Recognition of Killer protein by a nanobody

Target, Killer protein from Alphaproteobacteria: MASFRHKGLQELFVSGRSGKIGSTYQRPAILILDHLNAAIDLADLRNVRKFHTLKGREAGRYSMWVSGNYRITFGWRDGRAVDVDFEDYH

Starting binder, a nanobody (VHH): QVQLQESGGGLVQPGGSLRLSCAASGFTFSDASMYWVRQAPEKGLEWVSTIDPYEGNTYYKESVKGRFTVSRDNAKNTLYLQMNSLKPEDAAQYYCATSMPDSSGIRRLYRGQGTQVTVSS

Predicted structure:
Amino acid sequence: MASFRHKGLQELFVSGRSGKIGSTYQRPAILILDHLNAAIDLADLRNVRKFHTLKGREAGRYSMWVSGNYRITFGWRDGRAVDVDFEDYH
Amino acid sequence: QVQLQESGGGLVQPGGSLRLSCAASGFTFSDASMYWVRQAPEKGLEWVSTIDPYEGNTYYKESVKGRFTVSRDNAKNTLYLQMNSLKPEDAAQYYCATSMPDSSGIRRLYRGQGTQVTVSS
Repeated sequence: MASFRHKGLQELFVSGRSGKIGSTYQRPAILILDHLNAAIDLADLRNVRKFHTLKGREAGRYSMWVSGNYRITFGWRDGRAVDVDFEDYH
Repeated sequence: QVQLQESGGGLVQPGGSLRLSCAASGFTFSDASMYWVRQAPEKGLEWVSTIDPYEGNTYYKESVKGRFTVSRDNAKNTLYLQMNSLKPEDAAQYYCATSMPDSSGIRRLYRGQGTQVTVSS
């Protein structure tokens, strides 16, 4: 894990809690962050939490479903997740 | 403070079975995703399997699906990998791993010293 766009995800990754992420999303978000931190290459994330590539202007970024309308999006560089974000998905 | 110790490796013939164990301490095992990774001589690390804590979902590298089964016992703080129908390409040092914060609060991937699996006739 190299960088975050979302401060709440960074807090959640470091301390296990964040006031910037709704309580119902924190457990699934932590799971996703731990999968990202444990991945050796991008293919290891296939079939995890609806992992898929983003298209268009988000090309080169990926998505994993958290819960409800929320997702975690990220880039991949030098074997690590970068610019990790928490987004409302619709 | 995170401690992981693998055991159960050994020498088996092709088609044989082994069950690996990983004893865990120094963190709340029941809340952690657990991983198996392996490394063959002169090769990089290779992910093998994951088991999640809450829903208990399991994930496998395609080449081991149907042959390996990951499981956990939260009461014993122990992770398992049942390996059946072993092939020569499965020979490697096997490590269990987890992601936890270090003393500076940065999450790192911790792994044990590993256990050797050798597959030969």

The site was a largely helical surface around the target's Asp34 and His35. From the binder's CDR2, Asp52 hydrogen-bonded to His35, Thr50 and Tyr59 rested against it, and Pro53 and Tyr54 met target Leu31 and Arg27, respectively. Asp34 made hydrogen bonds with Tyr35 of CDR1 and Ser99 of CDR3, and a salt bridge with Arg107 of CDR3. Residues are numbered sequentially along each chain, not by an antibody scheme. All structures and outcomes here were computed, not measured.

In the Ser99→Leu design, the predicted interaction with the target was greatly weakened. The serine had hydrogen-bonded to target Asp34, which a leucine side chain cannot do. No reliable model of the complex emerged to show whether that was the cause, and the starting design was retained.

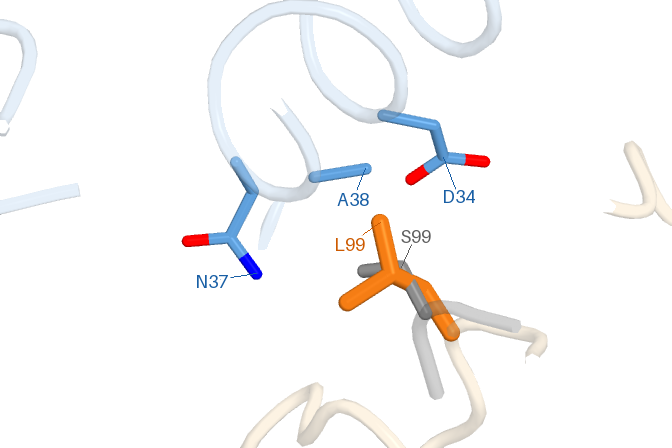
Ser99→Leu beside target Asp34, Asn37 and Ala38, with the old side chain in gray, the new one in orange and target residues in blue. Throughout, dashed lines are the polar contacts of just the one model drawn; the description keeps to bonds found in a majority of the models.

When Asp52→Glu/Ser99→Leu was made, predicted recognition of the target improved. Glu52 kept the hydrogen bond to target His35, while Leu99 lay against target Phe13. Among other shifts, binder Lys61 gained a salt bridge to target Asp44, binder Ile106 reached target Val14, and binder Leu109 left target Ala38. Since leucine alone had fared badly, the longer acid at position 52 made the difference in this background, perhaps by letting the binder settle differently while still holding His35. Both mutations were carried forward.

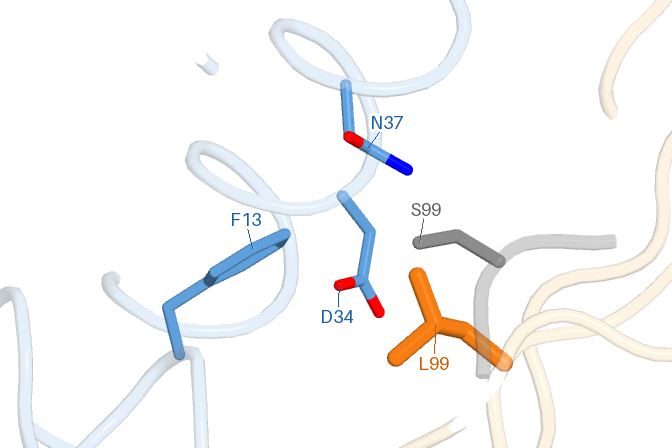
Ser99→Leu within the double mutant, shown with target Phe13, Asp34 and Asn37.

The effect of Thr50→Asp on modelled target engagement was a large reduction relative to the best design so far. Thr50 had sat against target His35, and the mutant could not be placed with confidence. A carboxylate here probably paid too much to shed its water, and may also have repelled the binder's own Glu52.

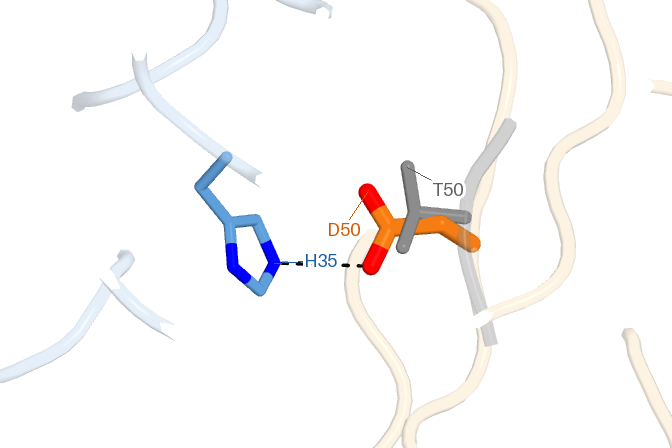
Thr50→Asp next to target His35.

In the Gly105→Thr design, the computed interaction was weakened. This CDR3 glycine had only grazed target Val14 and Ser15. Threonine made fuller contact with Val14, but binder Ile106 lost its own contact there. Binder Arg107 replaced Leu99 against target Phe13, and binder Tyr35 eased away from target Asp34. A branched residue in place of flexible glycine may have reshaped the loop at its neighbours' expense.

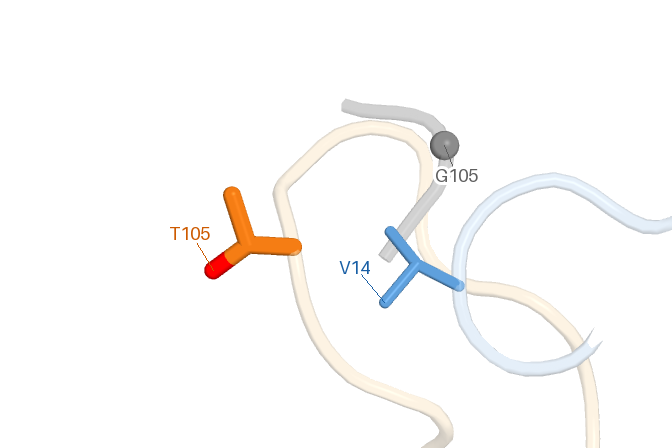
Gly105→Thr near target Val14, with the old binder superimposed on the new pose.

With Arg107→Phe, predicted recognition deteriorated sharply. The arginine had tied two parts of the target together, pairing with Asp34 while hydrogen-bonding to the backbone of Phe13 and, through its own backbone, to Val14. Phenylalanine offers bulk but neither a charge nor side-chain hydrogen bond donors, which probably explains why no dependable binding pose was found.

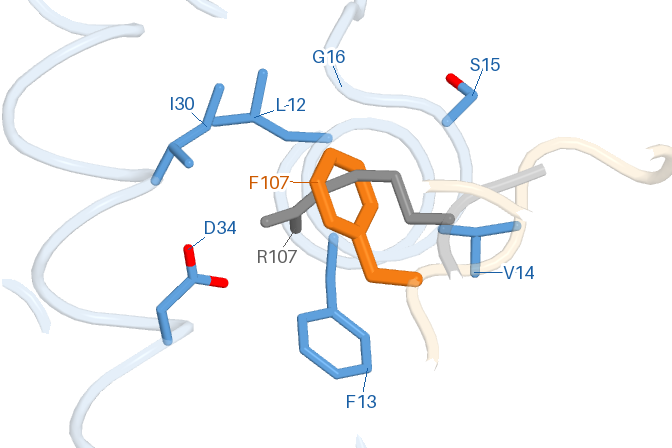
Arg107→Phe overlaid on the earlier design's pose, among target Phe13, Val14, Ser15 and Asp34.

The Ser33→Asn/Tyr59→Phe pair left modelled engagement far below that of the best design so far. Ser33, in CDR1, had just brushed target Leu31, and Tyr59 had lain across target His35 and Val48. The mutant's position on the target was uncertain, and the effect of adding an amide could not be separated from that of removing a hydroxyl.

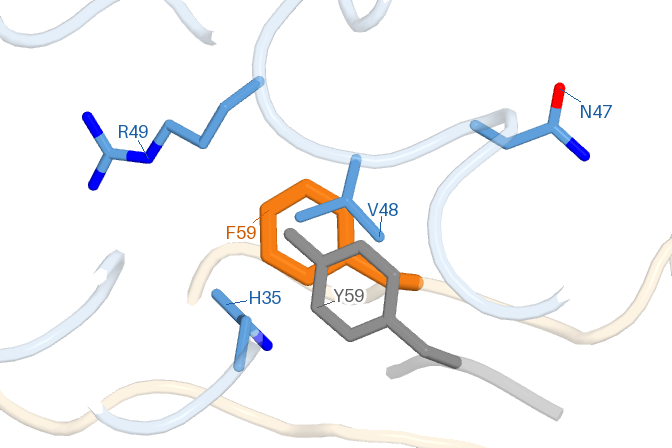
Tyr59→Phe with target His35, Asn47, Val48 and Arg49.

In the Ile106→Leu design, the predicted interaction was strengthened. Isoleucine at this CDR3 position had pressed against target Val14, whereas leucine scarcely reached it, so the contacts did not explain the gain. Moving the side chain's branch away from the backbone may have suited the loop's conformation. This became the best design so far.

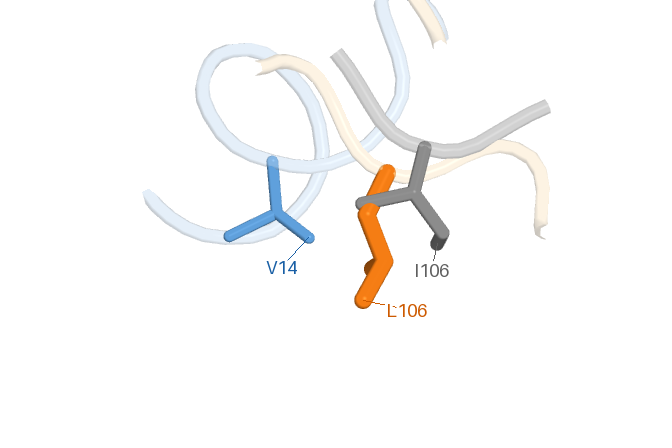
Ile106→Leu beside target Val14.

When Leu99→Gly was made, computed recognition continued essentially unaltered. The leucine had by now been lying against target Asp34 and Asn37, and glycine made no lasting contact. Binder Ser33 moved onto Asp34, while binder Arg107 shifted from target Val14 and Ser15 toward Phe13. Either these adjustments compensated or the leucine side chain contributed little. With no advantage to the mutation, Leu99 stayed.

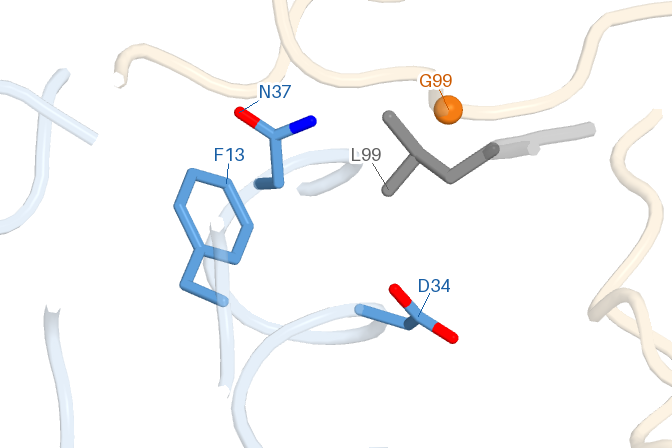
Leu99→Gly with target Phe13, Asp34 and Asn37.

The effect of Tyr54→Thr was a steep fall in predicted engagement. Threonine remained against target Arg27 and even added a hydrogen bond to it, while binder Tyr35 lost its bond to the backbone of target Asp34. These changes did not readily account for so large a fall. An aromatic ring may offer arginine a broad surface that a small polar group cannot replace.

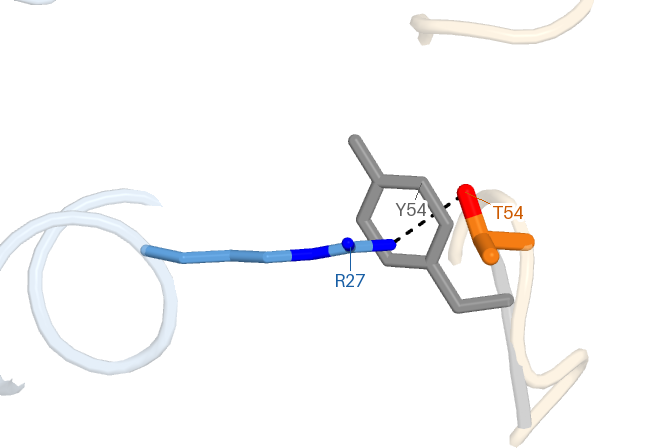
Tyr54→Thr next to target Arg27.

In the Tyr59→Glu/Leu106→Ile design, the modelled interaction was severely weakened. Tyr59 had covered target His35, Asn47 and Val48, and Leu106 had skimmed target Val14, but the mutant gave no trustworthy complex for comparison. Returning to isoleucine undid an earlier gain, and exchanging a ring for a charge over a partly nonpolar patch plausibly added to the cost.

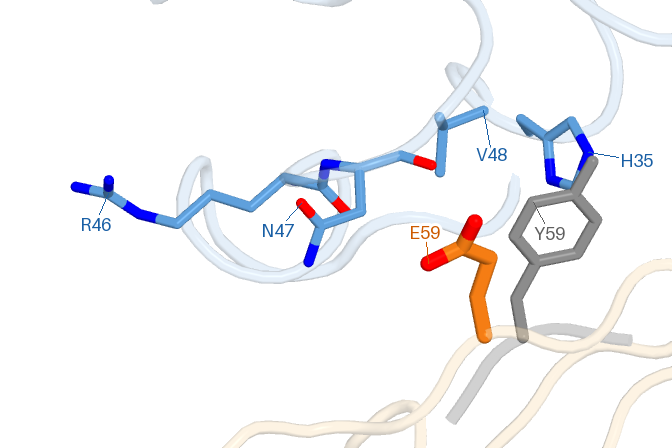
Tyr59→Glu with target His35, Arg46, Asn47 and Val48.

With Ser33→Ala/Tyr59→Gly, predicted recognition deteriorated. Alanine, like serine, made only glancing contacts, and glycine left the tyrosine's patch uncovered. Binder Tyr35 gained hydrogen bonds to target His35, but binder Thr50 lost contact with that histidine, Lys61 lost its salt bridge to target Asp44, and Arg107 lost its bond to the backbone of target Phe13. The missing ring was the likelier cause, although neither mutation was tried alone.

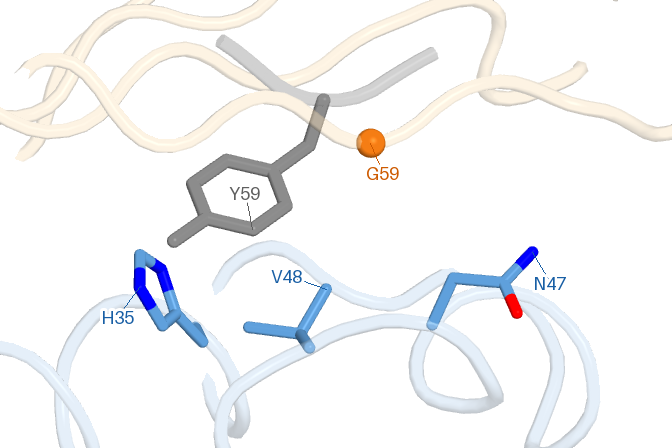
Tyr59→Gly with target His35, Asn47 and Val48.

Leu106→Lys reduced computed engagement relative to the best design so far. Lysine lay more closely against target Val14 than leucine had, but, as with isoleucine, closer contact brought no benefit. A charge beside a nonpolar side chain may have been unfavorable, though the contacts left the reason open.

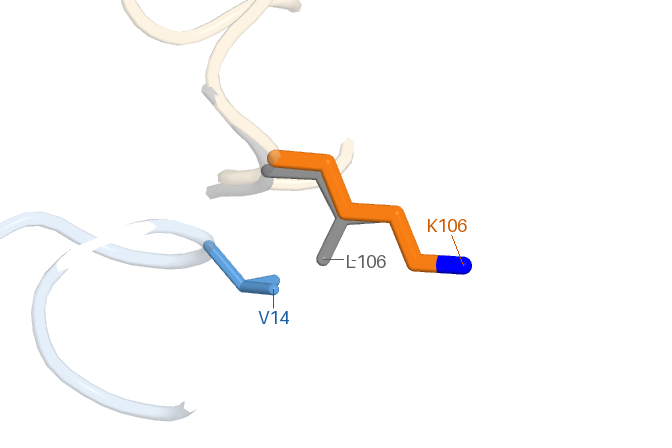
Leu106→Lys beside target Val14.

In the Pro53→Asp design, the predicted interaction was much weakened. Proline's nonpolar contact with target Leu31 gave way to a salt bridge with target Arg27. Binder Glu52 came against Leu31 and lost its hydrogen bond to target His35, while binder Tyr35 lost its bond to target Asp34 and binder Leu45 left target Ile40. The rigid proline had probably held CDR2 in a shape worth more than the new ion pair.

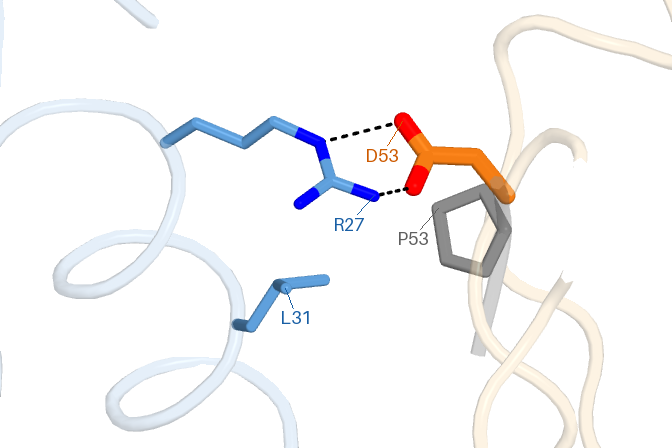
Pro53→Asp with target Arg27 and Leu31.

When Ser33→Leu was made, predicted recognition improved greatly. Serine had hardly reached target Leu31 and Asp34, whereas leucine fitted against both Asp34 and His35 at the centre of the site. The larger, nonpolar side chain presumably filled space that serine had left open. Binder Tyr35 lost its hydrogen bond to the Asp34 backbone here too, suggesting that this bond was dispensable. The mutation was carried forward.

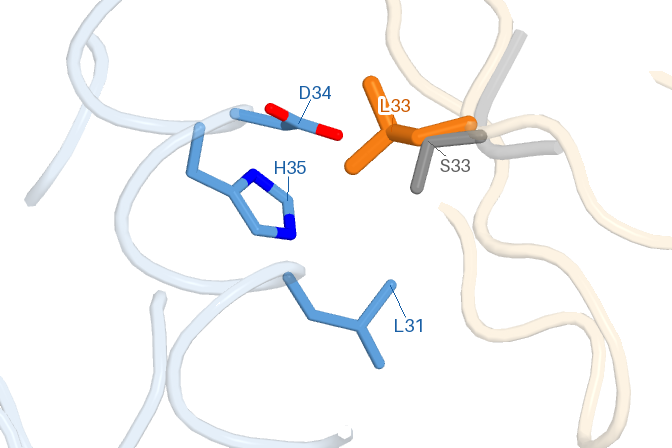
Ser33→Leu with target Leu31, Asp34 and His35.

The effect of Arg107→Ile on modelled engagement was a large reduction from the best design so far. Isoleucine could supply neither the salt bridge to target Asp34 nor a side-chain hydrogen bond, and the complex could not be modelled reliably. An aliphatic replacement had now fared as poorly as an aromatic one, pointing to a need for arginine's charge and reach.

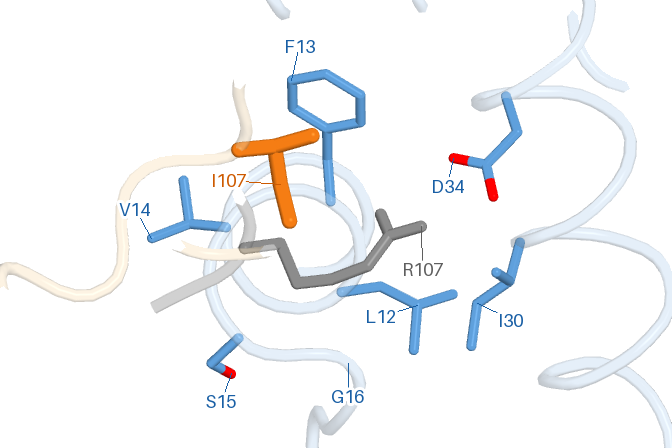
Arg107→Ile overlaid on the earlier design's pose, among target Phe13, Val14, Ser15 and Asp34.

In the Tyr35→Lys design, the predicted interaction was greatly weakened. Lysine kept the contact with target Ala38 and formed a salt bridge to target Asp44. However, binder Lys61 lost its bridges to target Asp41 and Asp44, and binder Thr50 parted from target His35. New contacts of binder Trp47 with target Ile40 and binder Glu52 with target Leu31 did not compensate. The added lysine appeared to compete for an acid that already had a partner, and tyrosine was retained.

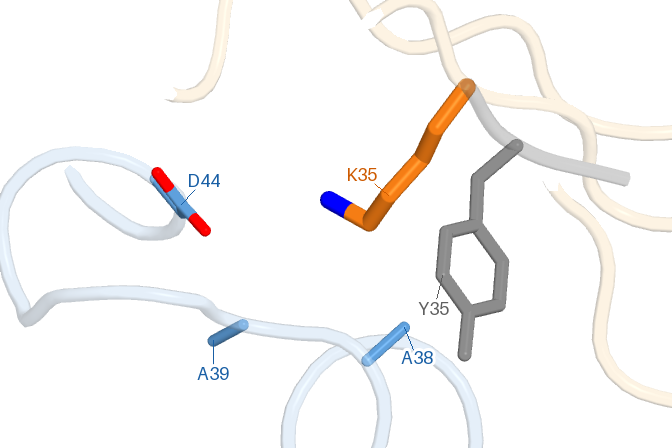
Tyr35→Lys with target Ala38, Ala39 and Asp44.

The best design overall carried Ser33→Leu/Asp52→Glu/Ser99→Leu/Ile106→Leu. It was predicted to engage the target far better than the starting design, through a confidently modelled interface.

Its sequence: QVQLQESGGGLVQPGGSLRLSCAASGFTFSDALMYWVRQAPEKGLEWVSTIEPYEGNTYYKESVKGRFTVSRDNAKNTLYLQMNSLKPEDAAQYYCATLMPDSSGLRRLYRGQGTQVTVSS

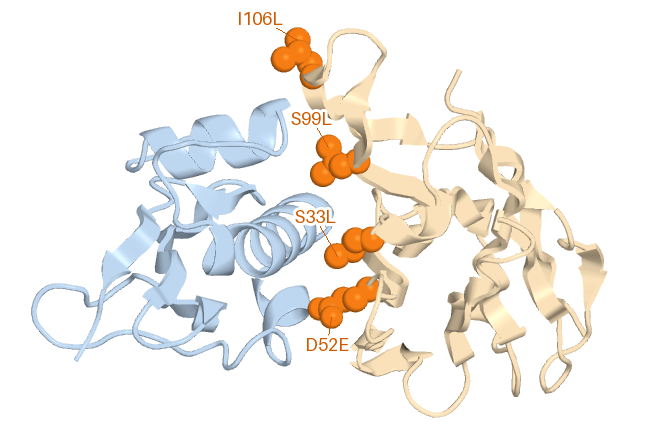
The whole final complex, with the target in pale blue, the binder in pale orange and side chains that differ from the start as orange spheres.

The predictions favored a binder that closely surrounded the target's Asp34 and His35. This meant a nonpolar leucine at position 33 against both, a small neutral threonine at 50, a glutamate at 52 hydrogen-bonded to His35 (tested only after or together with replacement of Ser99), and an arginine at 107 linking Asp34 to the target's Phe13 and Val14. Around this centre they favored rings: Pro53 on target Leu31, Tyr54 on target Arg27, Tyr35 on target Ala38 and, on the evidence of paired mutations only, Tyr59 over target His35, Asn47 and Val48. In the binder's framework, Leu45 and Trp47 added packing, Lys61 paired with target Asp41 and Asp44, and Glu62 paired with target Arg46, although none of these was varied. In CDR3, glycine was preferred at 105 and leucine at 106, while position 99 accepted leucine or glycine once Glu52 was present.

The predictions disfavored new charges at binder positions 35, 50, 53 and 106, nonpolar replacements for Arg107, and loss of the ring at 54. An added hydrogen bond or salt bridge was a poor trade whenever it came at the expense of the rings and polar contacts already in place.